Designing a nanobody against a Sulfobacillus response regulatory domain

The target is a response regulatory domain-containing protein from Sulfobacillus thermosulfidooxidans.

Target sequence: MAIPGLVLIAEPQLMLHDLWASQLNALGLAWELVDPVKTLTNSQISEAQWLLLDASFGLEQVPAWLRAYPSLHVIVMSWDKEIQDFLPSHDRLSFLNKSSLKNRAALTQIFSHTTTSSL

Starting nanobody, numbered sequentially along the chain like the target: EVQLLESGGGLVQPGGSLRLSCAASGRTLSLFGLAWFRQAPGKERELVSEITPNGSTNYADSVKGRFTISRDNSKNTLYLQMNSLKPEDTAVYYCNALPFLLDLLDNYWGQGTLVTVSS

Modelled complex:
């Protein structure tokens, strides 16, 4: 099954950039490393389907981004798995524990899950 | 297998300086990516600075020019020199070690050291 679209990656740890590239390349996904504030004010974001957002960039703007970009799926990621408990329920919002970054099956599930969450 | 212990936190006035240390035991850190993270009350844990095994460094924009990360492999210790401290630097500071091993993302954290910047 084809995995959709462009993935924007807001990852503050430069040490993880090659690992993100390797994992997303293996899934056949196009990707771009971004500053989420700067990029989400840019018309190029309308072509993205996914935002991998490290929670340290703040979560308060996520509802506004989901409203502004109705095709965008946001994946909040953190080393702290308790962050998941504070996320609002939304069919285009999910969580990734960063300890799972090398788990190809977990990543496949997250990027494959968009069409089933509405029911 | 790796234990990290931070020290050097405390109370300091705005404009002051502190130096944080992170001593490692169990394994030498020479092949690890090392980082400082911080978490202020009510905020997400955020990257402050990182240093790769080959010495490349990265800093959060909020601390660039004020903080300096360094490592001393002979002492198995990571340092953070914090100058020109501001109240917004108040947080628990955590040491982090990430091995550059293939297929493993074993992440080690210290217990944290509190830095309070207040007059």
């Amino acid at each position: 099954m084809a995995i959709p679209g462009l993935v924007l990656i807001a990852e503050p740890q430069l040490m993880l950039h090659d690992l993100w590239a390797s994992q997303l390349n293996a899934l056949g996904l196009a990707w771009e490393l971004v500053d989420p504030v700067k990029t989400l004010t840019n018309s190029q974001i309308s072509e993205a389907q996914w935002l991998l957002l490290d929670a340290s960039f703040g979560l308060e703007q996520v509802p506004a981004w989901l409203r502004a970009y109705p095709s965008l799926h946001v994946i909040v990621m953190s080393w702290d798995k308790e962050i998941q408990d504070f996320l609002p329920s939304h069919d285009r919002l999910s969580f990734l524990n960063k300890s799972s970054l090398k788990n190809r099956a977990a990543l496949t599930q997250i990027f494959s899950h968009t069409t089933t969450s509405s029911l | 297998e790796v234990q990290l212990l931070e020290s050097g936190g405390g109370l300091v006035q705005p404009g002051g300086s502190l130096r944080l240390s992170c001593a490692a035991s169990g394994r030498t850190l020479s092949l690890f990516g090392l980082a400082w993270f911080r978490q202020a009350p009510g905020k997400e844990r955020e990257l402050v600075s990182e240093i790769t095994p080959n010495g490349s460094t990265n800093y959060a924009d909020s601390v660039k020019g004020r903080f300096t990360i360094s490592r001393d492999n002979s002492k198995n210790t990571l340092y953070l020199q914090m100058n020109s401290l501001k109240p917004e630097d108040t947080a628990v500071y955590y040491c982090n070690a990430l091995p550059f091993l293939l297929d493993l993302l074993d992440n080690y954290w210290g217990q944290g050291t509190l830095v309070t910047v207040s007059s």

All structures and outcomes here are computed rather than measured, and real binding may differ.

1. The starting nanobody is the first working design. Its G33 grazes target M15, while its E50 rests against target Q13, L14 and M15 and hydrogen-bonds to the L14 and M15 backbone. Is it fair to claim that G33→S/E50→L binds better? No, it is predicted to bind far worse. The model cannot place this candidate reliably. Leucine cannot make glutamate's hydrogen bonds, a plausible cause, though S33 may contribute.

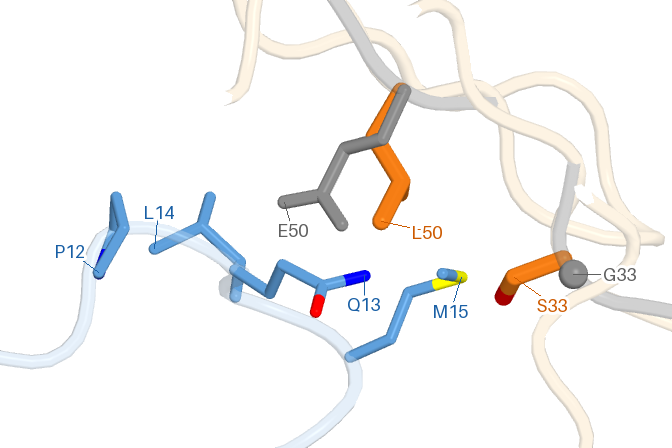
G33→S/E50→L is laid onto the earlier pose near target P12 to M15, with old side chains gray, new ones orange and target residues blue. Throughout, dashed lines are the polar contacts of just the one model drawn; a bond that most other predictions lack is treated as absent in the text.

2. Binder N58 hydrogen-bonds to the backbone of target P12 and touches L14; binder F100 lies against target M15. How would binding shift with N58→R/F100→D? It would likely weaken, and no dependable pose emerges. Arginine may be too long for asparagine's bond, and aspartate puts charge beside a nonpolar methionine.

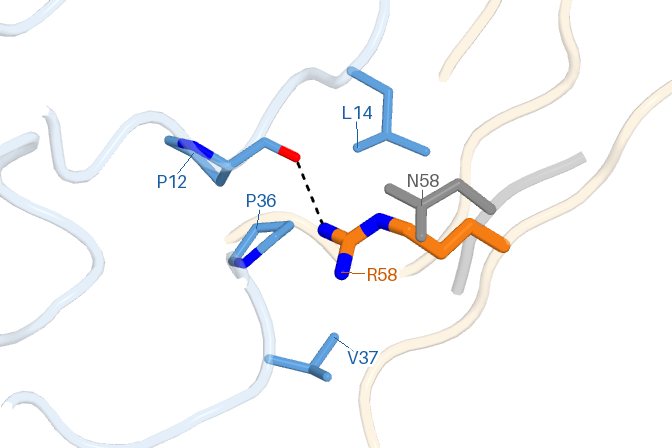
N58→R is shown with target P12, L14, P36 and V37.

3. Binder E50 holds the target backbone at L14 and M15, and binder L101 makes a backbone hydrogen bond to target K102. Would E50→V/L101→K be expected to raise or lower binding? Lower it greatly, with the pose left uncertain. Valine has no side-chain hydrogen-bond acceptor, and the added lysine may repel target K102.

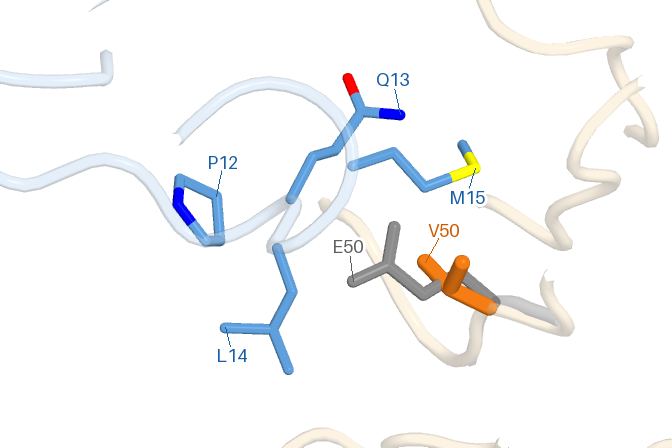
E50→V is laid onto the earlier pose beside target P12 to M15.

4. Binder N58 meets target P12 and L14, and binder F100 meets target M15. Is N58→M/F100→V predicted to be affinity-enhancing, affinity-reducing or neutral? Strongly affinity-reducing. The model finds no convincing arrangement. Methionine gives up asparagine's polar amide and valine has less reach than phenylalanine, but their effects cannot be separated.

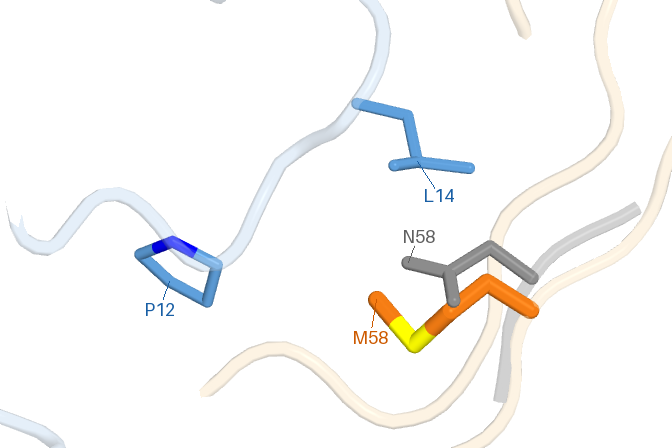
N58→M is shown with target P12 and L14.

5. Binder L98 brushes target M15 and L16, near the backbone that binder E50 grips. Suppose someone claims that E50→G/L98→N improves binding: does the model agree? It disagrees, predicting much worse binding and no trustworthy pose. Glycine removes the acidic side chain altogether, and asparagine probably suits these nonpolar neighbors poorly.

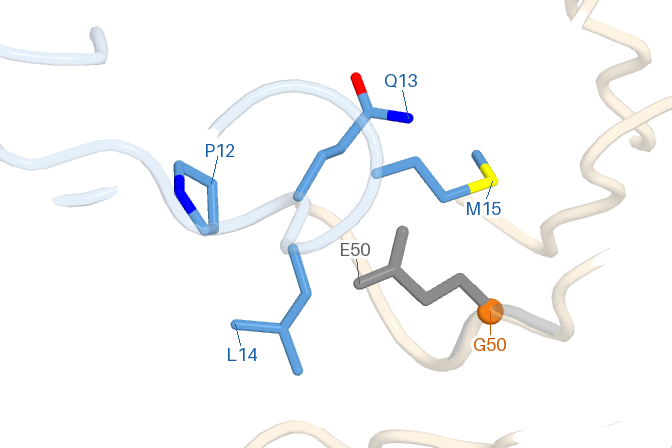
E50→G is laid onto the earlier pose next to target P12 to M15.

6. Binder L105, in CDR3, nestles against target L19, W79, L101 and K102. What would L105→I do to predicted binding? It would hardly shift, so the working design stands. I105 only skims target S99 and K102, and binder L101 loses its bond to K102. Meanwhile binder E44 reaches target I83 and binder L98 settles against target L16, which may offset the losses.

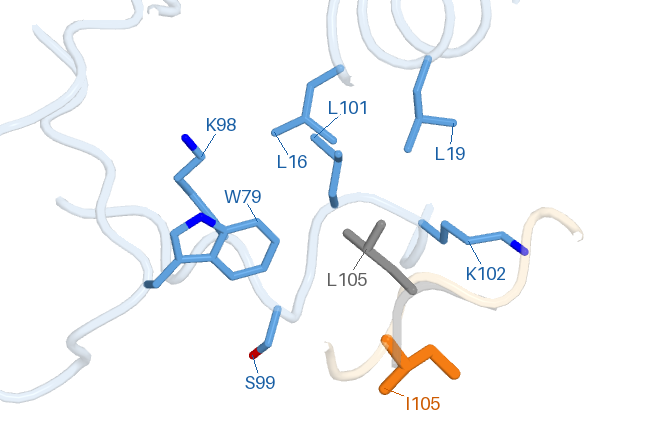
L105→I is shown among target L19, W79, S99, L101 and K102.

7. Binder F100 leans on target M15. Should F100→I raise or lower binding? Raise it, most likely, and this candidate becomes the working design. I100 lightly touches target M15, L16, L19 and K102, while binder E50 loses some contact with target L14 and binder L101 loses its bond to K102. The contacts do not clearly explain the gain, though isoleucine may fit this nonpolar patch more easily than a ring. The earlier aspartate and valine came with substitutions at binder 58, so they make no clean comparison.

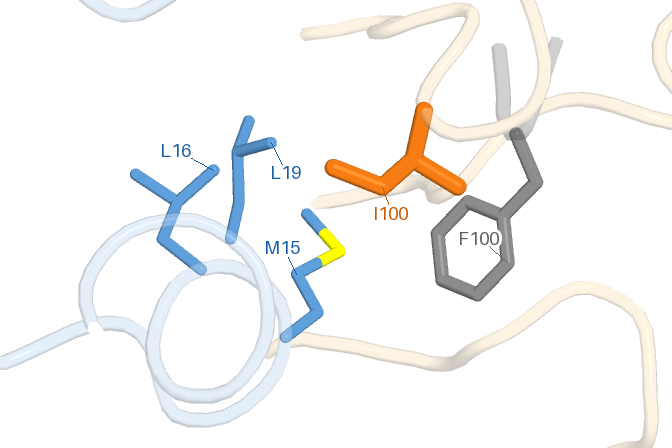
F100→I is shown with target M15, L16 and L19.

8. Binder L101 now has no consistent target contact, and binder L102 makes a backbone hydrogen bond to target K102. How would the model classify L101→T/L102→D? As affinity-enhancing, and both substitutions are kept. D102 preserves the bond and T101 grazes K102, although binder L105 leaves target L19. An acid near the lysine may help, as may shedding two leucines whose side chains do little against the target.

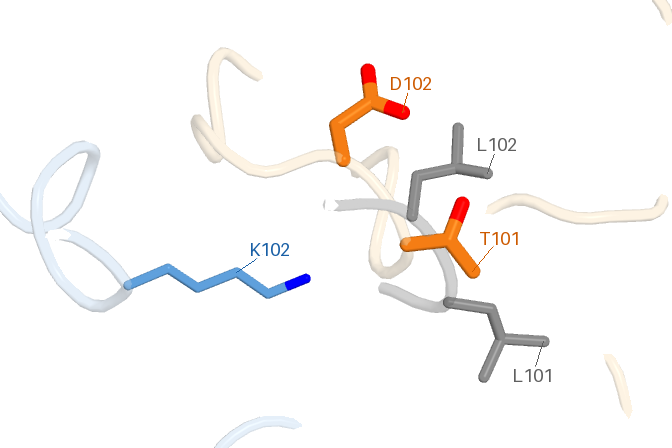
L101→T/L102→D is shown beside target K102.

9. Binder P99 makes no lasting target contact, and binder L104 just reaches target S99. The claim is that P99→L/L104→E beats the working design; agree or disagree? Agree: it is predicted to bind better and is carried forward. L99 also stays clear of the target, while E104 brushes target K102. The backbone bond from binder I100 to K102 gives way to one from T101, and binder L98 and I100 close on target L16 and L19, respectively. Removing proline may let the loop settle, and glutamate may complement the lysine.

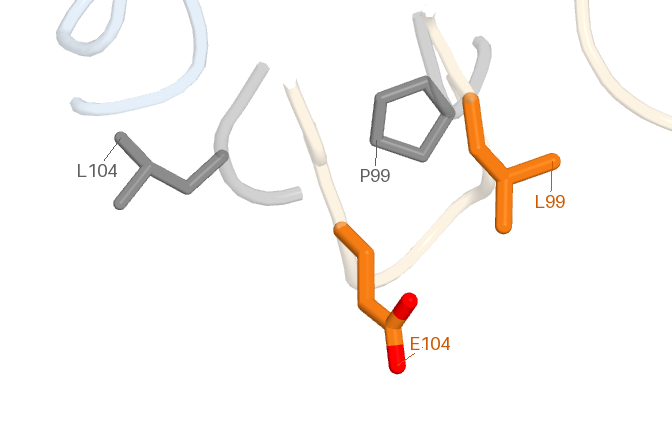
P99→L/L104→E is shown with the old binder laid onto the new pose and no target residue near enough to draw.

10. Binder A35 lightly meets target Q13, and binder T101 bonds through its backbone to target K102. Which way would A35→Y/T101→A move binding? It would probably weaken. A101 keeps the bond and Y35 presses against Q13. Binder L98 also gains Q13, and binder P53 and I100 gain target M15, but binder L47 and E50 lose their packing with Q13 and E44 leaves target A55. The tyrosine may be crowding out its neighbors.

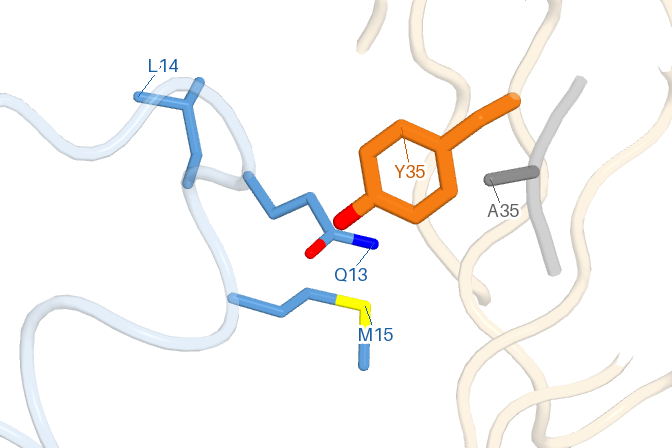
A35→Y is shown with target Q13, L14 and M15.

11. Binder E50 spans target Q13 to M15, and binder N107 lies against target W79. Would E50→D/N107→F be expected to lift or lower binding? Lower it, most likely. D50 keeps the backbone bonds but no longer packs with M15, while F107 touches W79 and target S99. Small gains appear along CDR2, and binder E44 leaves target A55. Aspartate may be too short, or phenylalanine too bulky; retaining those bonds does not seem sufficient.

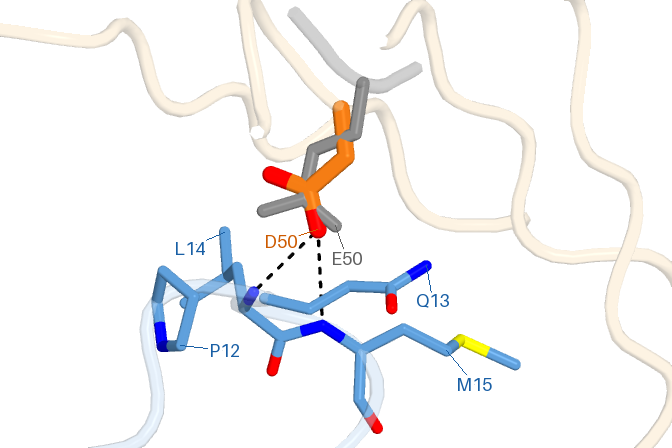
E50→D is shown alongside target P12 to M15.

12. Binder N58 currently touches target L14, and binder L98 touches target L16 and W79. Does N58→W/L98→M enhance, reduce or preserve predicted affinity? It reduces it sharply. W58 adds target P36 and M98 adds target M15, while binder L105 loses target S99. The extra contact does not account for the drop, and either side chain may fit awkwardly.

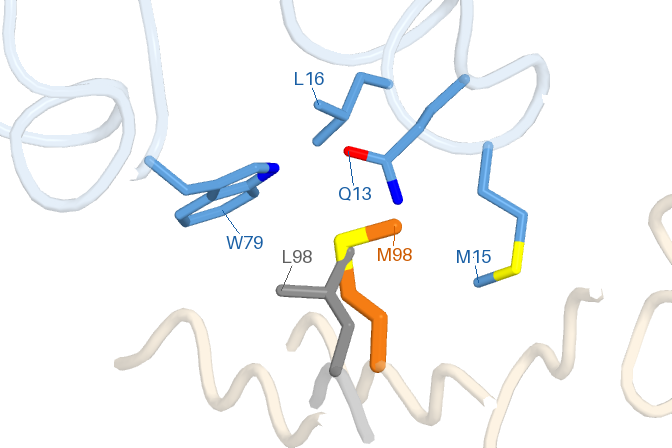
L98→M is shown with target Q13, M15, L16 and W79.

13. Binder E50 bonds to the backbone of target L14 and M15, and the backbone of binder D102 bonds to target K102. Would you accept the claim that E50→Y/D102→W binds better? The prediction is that it binds worse. Y50 touches only M15, W102 merely grazes K102, and the hydrogen bonds at both positions disappear. Framework contacts also rearrange, suggesting that the large rings push the nanobody out of position.

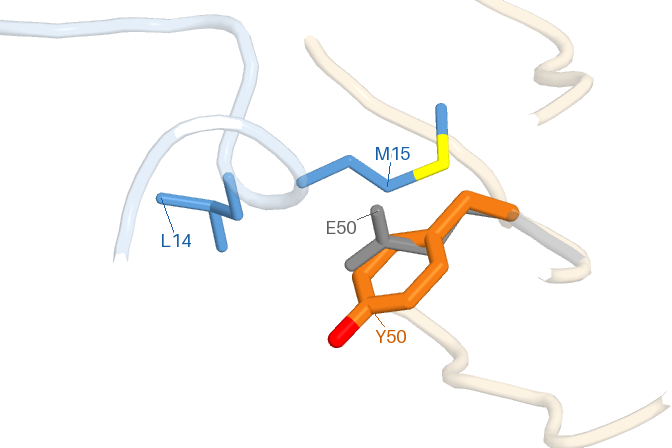
E50→Y is shown near target L14 and M15, with the old binder laid onto the new pose.

14. Binder L105 sits against target W79, S99 and K102, the lysine to which binder D102 bonds. How would binding respond to D102→E/L105→Q? It would likely weaken. E102 keeps the backbone bond, and Q105 hydrogen-bonds to the backbone of target K98 and K102 but leaves W79 and S99. The new bonds may not repay the loss of nonpolar character here, which isoleucine preserved, though E102 could share the blame.

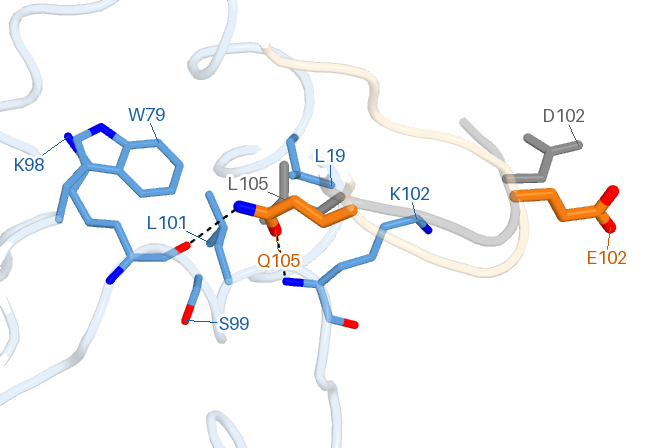
D102→E/L105→Q is shown with target W79, K98, S99 and K102.

15. In CDR2, binder T52 skims target M15, and binder S56 has no regular target contact. Is T52→L/S56→T expected to raise or lower binding? Raise it, most likely, and it becomes the working design. L52 lies against target L14, which T56 also brushes. Binder P53 and L98 gain target M15, and binder N58 regains its bond to target P12, while binder L47 and E50 lose packing with target Q13 and M15, respectively. Better nonpolar cover for L14 is a plausible reason.

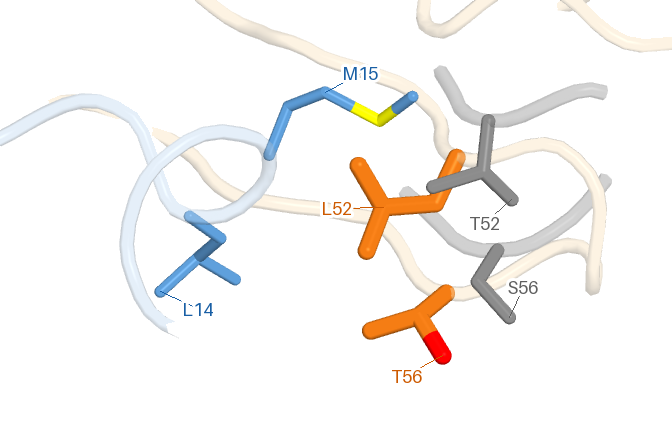
T52→L/S56→T is shown with target L14 and M15.

16. Binder L52 covers target L14, and binder L98 sits among target M15, L16 and W79. Is L52→V/L98→F affinity-enhancing, affinity-reducing or neutral in the model? Markedly affinity-reducing. V52 meets M15 instead of L14, and F98 keeps leucine's partners. Binder E50 loses its bond to M15, and binder I100 and L105 leave target M15 and S99, respectively. Valine may fall short of L14, or the ring may wedge its neighbors away.

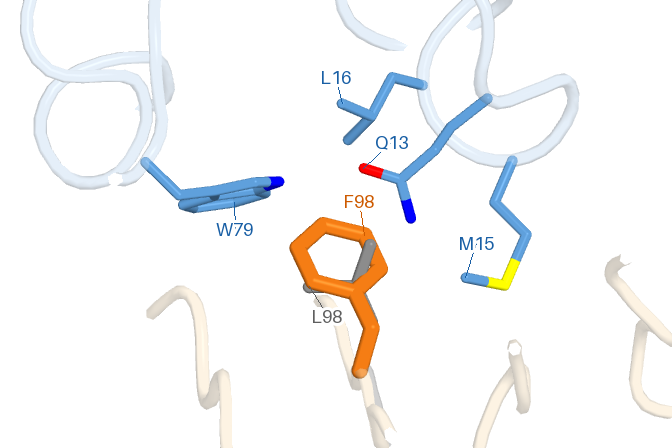
L98→F is shown with target Q13, M15, L16 and W79.

The best design overall is candidate 15, carrying T52→L/S56→T/P99→L/F100→I/L101→T/L102→D/L104→E. It is predicted to bind far better than the starting nanobody, with a confidently modelled interface.

Final sequence: EVQLLESGGGLVQPGGSLRLSCAASGRTLSLFGLAWFRQAPGKERELVSEILPNGTTNYADSVKGRFTISRDNSKNTLYLQMNSLKPEDTAVYYCNALLITDDELDNYWGQGTLVTVSS

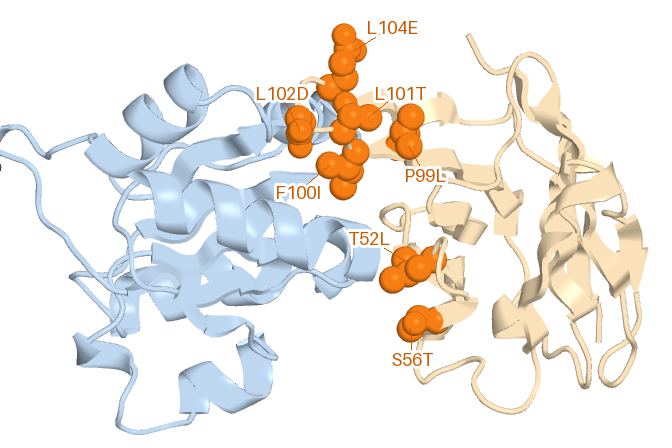
The final complex is shown with the target pale blue, the binder pale orange and the side chains that differ from the start as orange spheres.

For this target, the predictions favor polar partners along P12 to M15: binder E50 for the L14 and M15 backbone, N58 for the P12 backbone and N96 for the Q13 contact. They favor aliphatic side chains over the nonpolar surface, with binder L52 on target L14, L98 on M15, L16 and W79, and I100 on M15 and L19. Binder L105, where isoleucine is also tolerated, joins N107 and W109 around target W79, and framework residues F37, E44 and L47 add support. Beside target K102, they favor backbone hydrogen bonds from binder T101 and D102 in a loop bearing acidic side chains.

The predictions argue against replacing binder E50, N58 or L98, adding large rings at binder 35, 102 or 107, and making binder 105 polar. These warnings all come from paired substitutions, so individual blame is uncertain, and only F100→I shows a predicted gain on its own.